# A helical minibinder against a bacterial hemerythrin domain

A lone phenylalanine stood out at the binding site of this bacterial hemerythrin domain-containing protein. It lay in a hydrophobic patch with valines and a leucine, on a helical surface otherwise rich in glutamate. All structures described here were modelled, and each gain, loss or retention of binding was assessed by computation, not by experiment.

Target sequence: MNAIELLTSDHEKVAKIFEKLGSTTERSAKTREELFTKLKQELDTHTHLEETIFYPALKENKLTHDMVLEAYEEHHVAKFLLNELEDMEKNREEWKAKLTVLQEAIEHHVEEEEGDLFVKTRKVLDKATLDSLGEQMQDEKLRYTAALPKQPVLS

Starting binder: SSSSSRERELQLRAAERLLERAQRRLEELERYIAQRGGVDERAQRERRALQRLVAHIERMIERIRRRQ

A model of the two together, with the target as the first chain:
């Protein structure tokens, strides 16, 4: 799986989690907690791979430089919202409203990457490099995910 | 109808807080650039990236205002 395929697959996983969260109500606080934990893990892992492996490969090229800078700023915004959502009680209407704003920010980010940045990336990186970055990101995903705290067991 | 209006208002508040954060980051960068006489090309590129982010959030707010 090359770098672009791996990142596109991550985007699809995130979209599915947002879809499930969108169908929840205030009475679904436990479901919201579980799905949000998965969402945050997917987004934290995804942005980590992009910031440490994918974007640095593109950062100094004139064709992709400006889009990479914008993507970092979009990550900053997403992380801000994720942290606020994590600290809020999930049974509140305010939580659901902020989740919707996060979803719109992420969808914009994904649209810009898939519609433009990835197209330009194929022009500046050859197949062997994309395959190598994909292997690096898959290895780092396994390492990063293994280092995360385990979920508590409920009795 | 009032449930839809409340949902829009809550979304506006969340998006407006996001805009404020992005604007503060832009203002900090603009002060940095002014202190250096405007000659830092990397900082100028980042300023333009932040300006595009601010514009996107402003368009999101406008879309939310138009919701029923």

The binder laid two helices across this surface. On helix 1, Leu18 rested against target Val77, Phe80 and Leu81, while on helix 2, Leu53 met target Glu73 and Val77. Around them, binder arginines paired with the target's acidic side chains. Each variant was made from the current lead, initially the starting binder, and compared with it.

## The acidic rim

Arg25 to His with His56 to Gln was predicted to be severely damaging. In the lead, Arg25 formed a salt bridge with target Glu73 and leaned on His76, while binder His56 hydrogen-bonded to target His108. The variant could not be placed reliably, so its contacts were unknown. A shorter, mostly neutral histidine would plausibly lose the salt bridge, but either mutation could have been responsible.

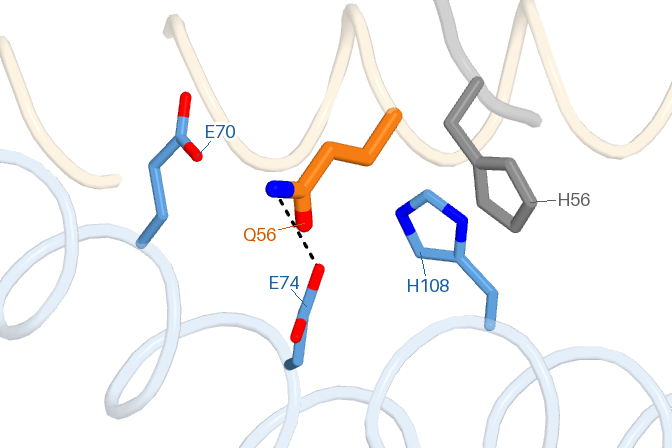
Binder His56 to Gln with target Glu70, Glu74 and His108, showing the old side chain in gray, the new in orange and target residues in blue. Here and below, any dashes link polar atoms that lie close in one sampled model; the description keeps to bonds found in a majority of the models.

Leu10 to Ile with Arg21 to Lys, both on helix 1, probably underperformed in silico. Position 10 moved its packing from target Glu93 to Glu94 and Ala97. Lys21 lay against target His76 and Phe80 but lacked arginine's hydrogen bond to His76, a possible cost.

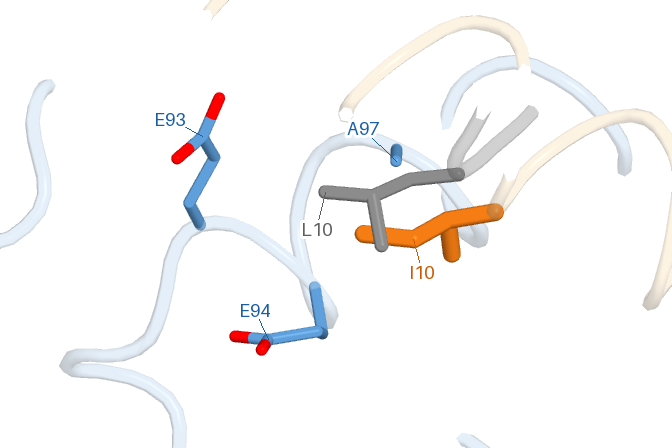
Binder Leu10 to Ile with target Glu93, Glu94 and Ala97.

## The hydrophobic centre and its borders

Computed binding fell sharply with Leu10 to Val and Leu53 to Ile. The leucines had touched target Glu93 and the Glu73–Val77 surface, respectively, and no dependable binding mode emerged without them. Beta-branched residues suit helices less well than leucine, so introducing a pair may have been costly.

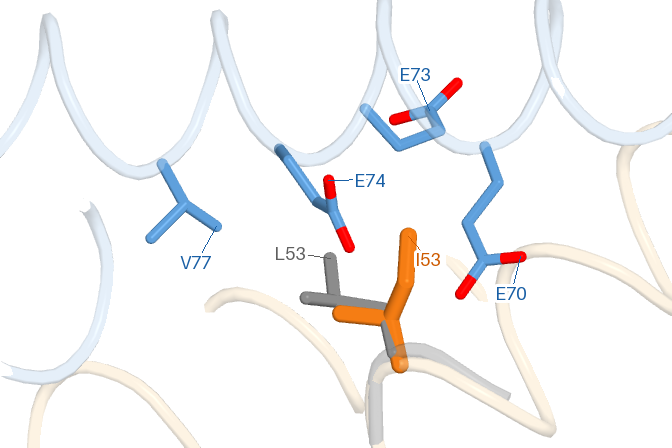
Binder Leu53 to Ile, laid onto the earlier pose, with target Glu70, Glu73, Glu74 and Val77.

Leu18 to Tyr with Arg67 to Tyr was predicted to be tolerated, leaving binding about level, and was not kept. Tyr18 retained target Val77 but exchanged Phe80 and Leu81 for Ala105. In the binder's tail, Tyr67 gave up the salt bridge to target Glu104. That bridge seemed dispensable, unless Tyr18 compensated for it.

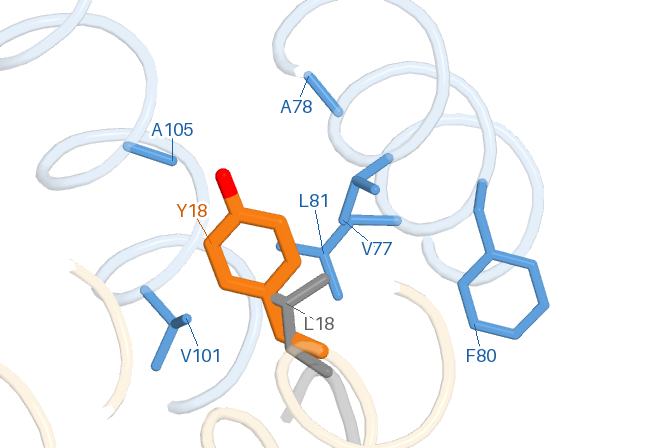
Binder Leu18 to Tyr with target Val77, Phe80, Leu81 and Ala105.

Ala22 to Met with His56 to Phe was predicted to boost binding greatly, and this variant became the current lead. Ala22 had made no lasting contact, whereas methionine reached target His76 and Val77. Phe56 traded the hydrogen bond to target His108 for packing against both Ala105 and His108. Burying more nonpolar surface likely helped, though the credit could not be divided. Binder Arg21 lost its hydrogen bond to target His76 here too, so that bond was apparently not essential.

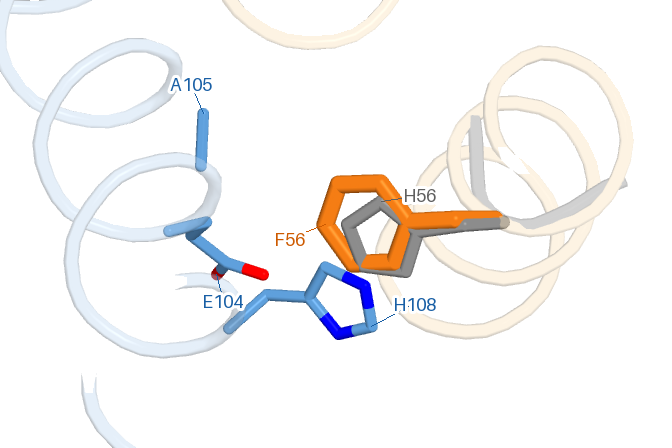
Binder His56 to Phe with target Glu104, Ala105 and His108.

Arg6 to Lys with Arg67 to Glu, at opposite ends of the binder, underperformed the new lead in silico. Lys6 preserved the salt bridge to target Glu93, but Glu67 lost the one to target Glu104. Since tyrosine at 67 had been tolerated, the cost may have come from adding negative charge near an acidic surface, or from lysine's different geometry.

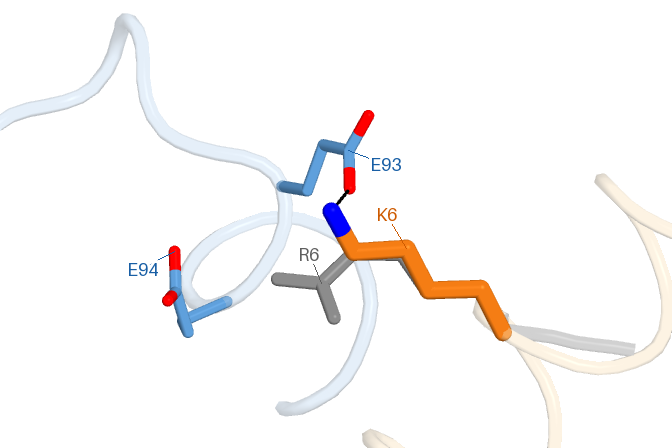
Binder Arg6 to Lys with target Glu93 and Glu94.

Leu18 to Ile with Ala49 to Ser was predicted to diminish binding drastically. Leu18 had covered the hydrophobic patch, and Ala49, on helix 2, had sat against target Leu69. The variant gave no trustworthy complex, leaving altered branching at 18 and added polarity at 49 as conjectures.

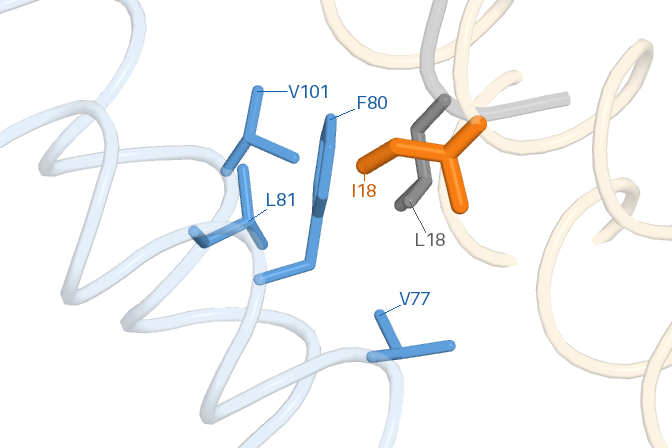
Binder Leu18 to Ile with target Val77, Phe80, Leu81 and Val101.

With Leu18 to Glu and Glu46 to Lys, computed binding went far down. The binder adopted a different pose, in which Glu18 left target Val77, Phe80 and Leu81 for Val101 and a salt bridge with Lys98, close to the like charge of Glu84. Binder Glu46 had been near target Glu73, but lysine found no steady partner. Placing a carboxylate on the hydrophobic patch was the likelier problem.

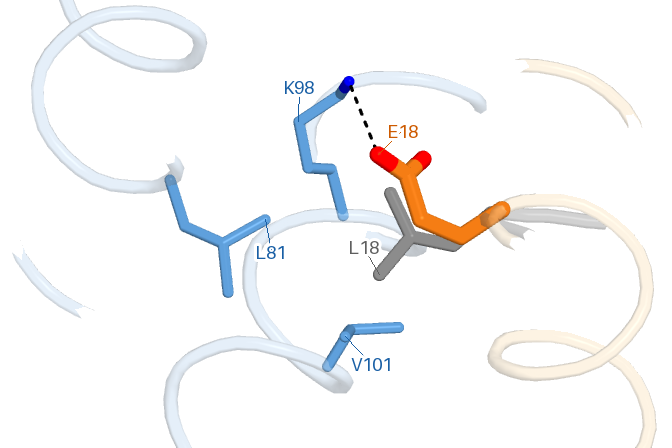
Binder Leu18 to Glu, with the old binder laid onto the new pose, beside target Leu81, Lys98 and Val101.

## The surface around target Leu69 and Glu73

Ala49 to Asp with Phe56 to His underperformed badly in silico. Asp49 lost alanine's contact with target Leu69 and lay near the negative charge of Glu73. The binder shifted, and His56 met target Glu74 and Val77, where phenylalanine had met Ala105 and His108. Repulsion and the loss of the phenyl ring could both have contributed.

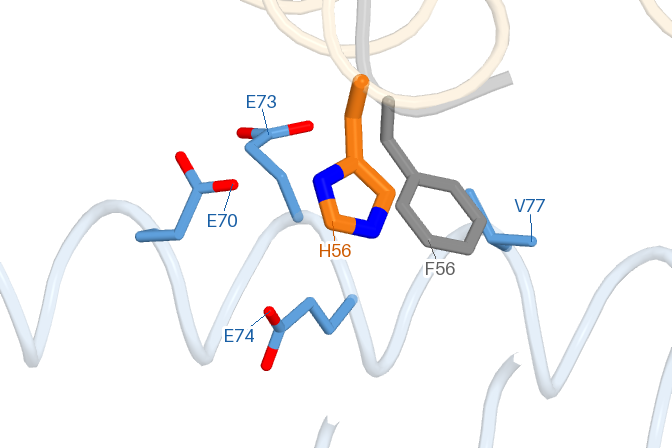
Binder Phe56 to His, with the old binder laid onto the new pose, beside target Glu70, Glu73, Glu74 and Val77.

Ala15 to Gln with Ala49 to Gln was predicted to be highly damaging. Ala15 had only grazed target Val101, while Ala49 had rested on target Leu69. The variant's placement was too uncertain to interpret, but long polar side chains may not fit where the helices approach the target closely.

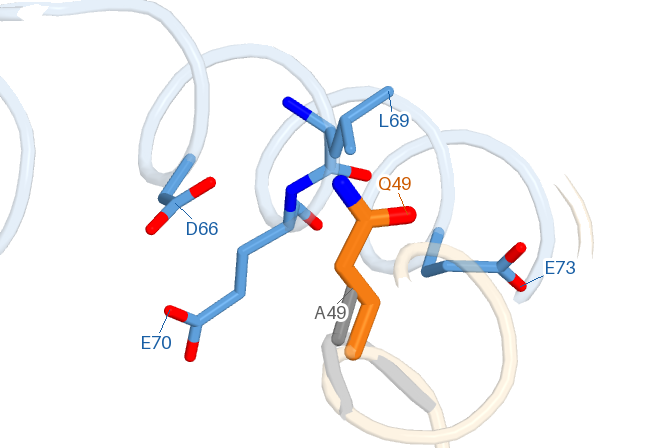
Binder Ala49 to Gln, laid onto the earlier pose, with target Asp66, Leu69, Glu70 and Glu73.

Arg6 to Gln with Ala49 to Gly sent computed binding steeply down. The salt bridge to target Glu93 became a hydrogen bond, and Gly49 lost target Leu69, merely brushing Glu70. Glycine removes a packing methyl group and tends to loosen helices, which may have compounded the loss of charge.

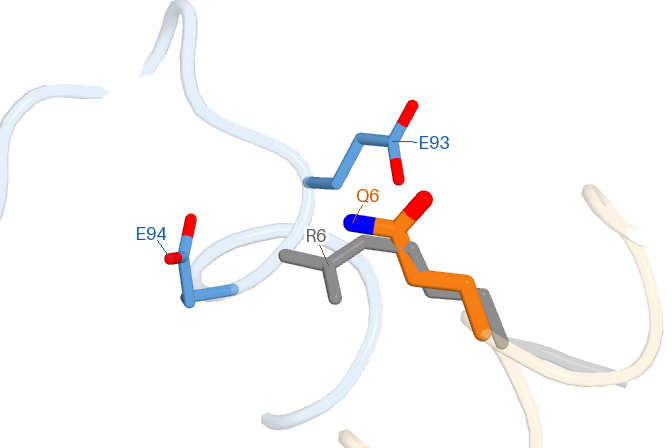
Binder Arg6 to Gln with target Glu93 and Glu94.

Arg25 to Leu with Leu50 to Ile was predicted to diminish binding greatly. Arg25 had engaged target Glu73 and His76, and Leu50 had skimmed the same glutamate, but neither replacement held a contact. As the binder shifted, Leu18 lost target Val77 and Met22 lost target His76. This suggested that Arg25 helped keep helix 1 in register.

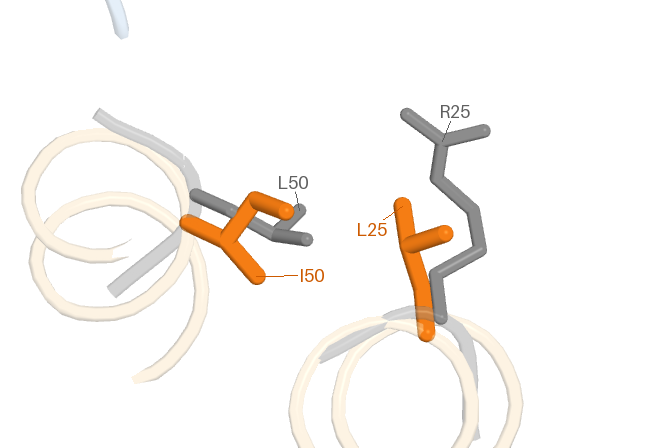
Binder Arg25 to Leu and Leu50 to Ile, with the old binder laid onto the new pose.

## The target helix from Glu93 onward, and the opposite edge

Glu7 to Met with Arg42 to Glu was predicted to be advantageous, and both mutations were carried into the current lead. Neither old residue had held a steady contact in the preceding lead. Met7 now lay across target Glu93, Lys96 and Ala97, while Glu42 hydrogen-bonded to target His65. Either end of the interface could have supplied the gain, through nonpolar packing at one or polar pairing at the other.

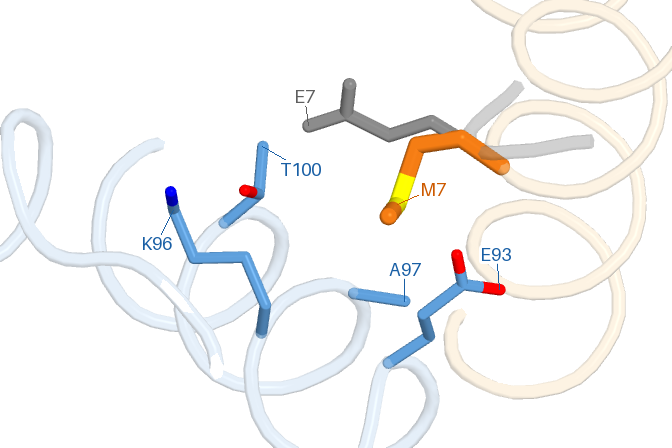
Binder Glu7 to Met with target Glu93, Lys96, Ala97 and Thr100.

Ala14 to Asn with Ala15 to Leu underperformed this lead by a wide margin in silico. Asn14 added a hydrogen bond to alanine's contact with target Lys98, and Leu15 pressed more fully on target Val101. However, binder Leu18, Leu53 and Met60 lost target Leu81, Glu74 and Val101, respectively. The larger side chains may have propped the binder away from the surface.

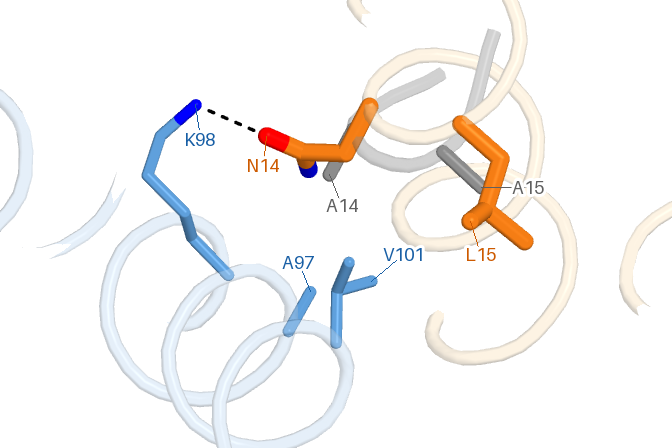
Binder Ala14 to Asn and Ala15 to Leu with target Ala97, Lys98 and Val101.

Arg45 to Ser with Leu53 to Val left computed binding essentially unchanged, and the lead stayed as it was. Ser45 replaced a salt bridge to target Asp66 with glancing contacts, and Val53 kept target Glu73 while losing Glu74 and Val77. Both positions seemed forgiving, so beta branching at 53 could not alone explain the earlier isoleucine result.

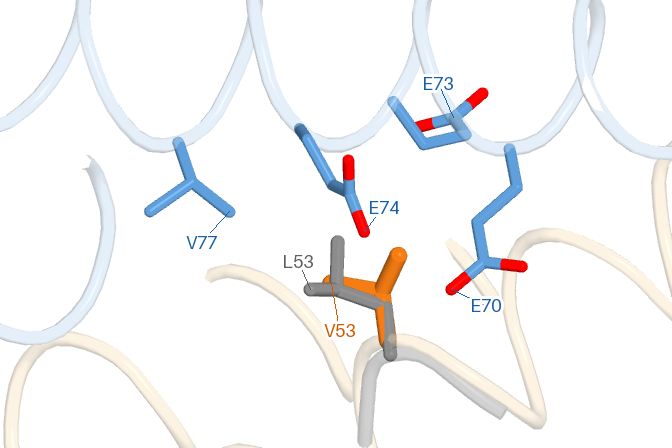
Binder Leu53 to Val with target Glu70, Glu73, Glu74 and Val77.

Arg6 to His with Arg63 to Glu was predicted to be strongly damaging. His6 offered target Glu93 a hydrogen bond in place of a salt bridge, and Glu63 lost the bridge to target Glu104. Poorer charge complementarity was the natural reading.

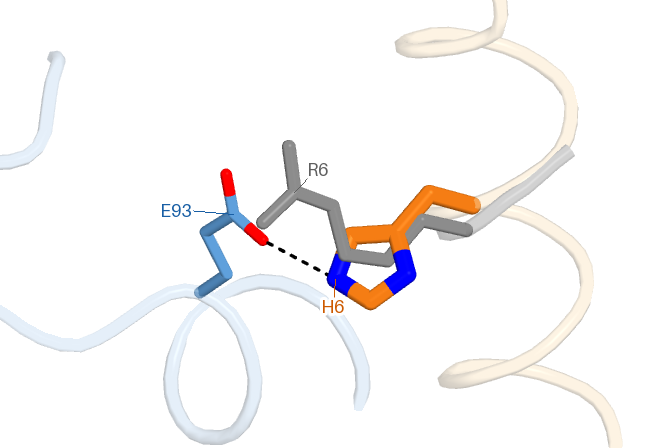
Binder Arg6 to His with target Glu93.

Computed binding dropped heavily with Ala15 to Val and Ala49 to Gly. Val15 made fuller contact with target Val101, but Gly49 lost target Leu69 and scarcely reached Glu70. As in the variant carrying Leu15, binder Leu18 and Met60 lost target Leu81 and Val101, again suggesting that bulk at 15 acted as a wedge.

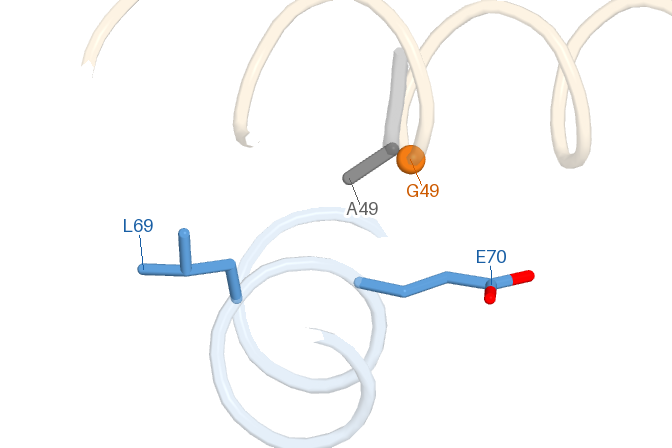
Binder Ala49 to Gly with target Leu69 and Glu70.

## The whole interface

The best design combined Glu7 to Met, Ala22 to Met, Arg42 to Glu and His56 to Phe. It far outperformed the starting binder in silico, with a confidently modelled interface.

Final binder: SSSSSRMRELQLRAAERLLERMQRRLEELERYIAQRGGVDEEAQRERRALQRLVAFIERMIERIRRRQ

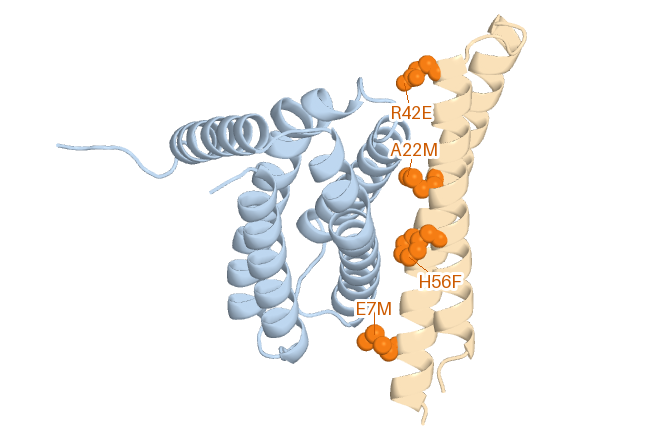
The final complex, with the target pale blue, the binder pale orange and side chains that differ from the start as orange spheres.

Because mutations came in pairs, preferences at single positions remained inferences. The predictions favored a nonpolar centre on the binder: Leu18 on the patch around target Phe80, Met22 against target His76 and Val77, and Phe56 against target Ala105 and His108. At the edges they favored binder Met7 and Glu42 together, along with positive side chains at 6, 25 and 63 facing target Glu93, Glu73 and Glu104. Binder positions 45, 53 and 67 allowed some change, as did 18 with tyrosine.

Where the helices ran close to the target, at binder positions 14, 15 and 49, the predictions favored alanine. They argued against added bulk or polarity there, against glycine at 49, and against acidic residues facing either the hydrophobic patch or the target's glutamates.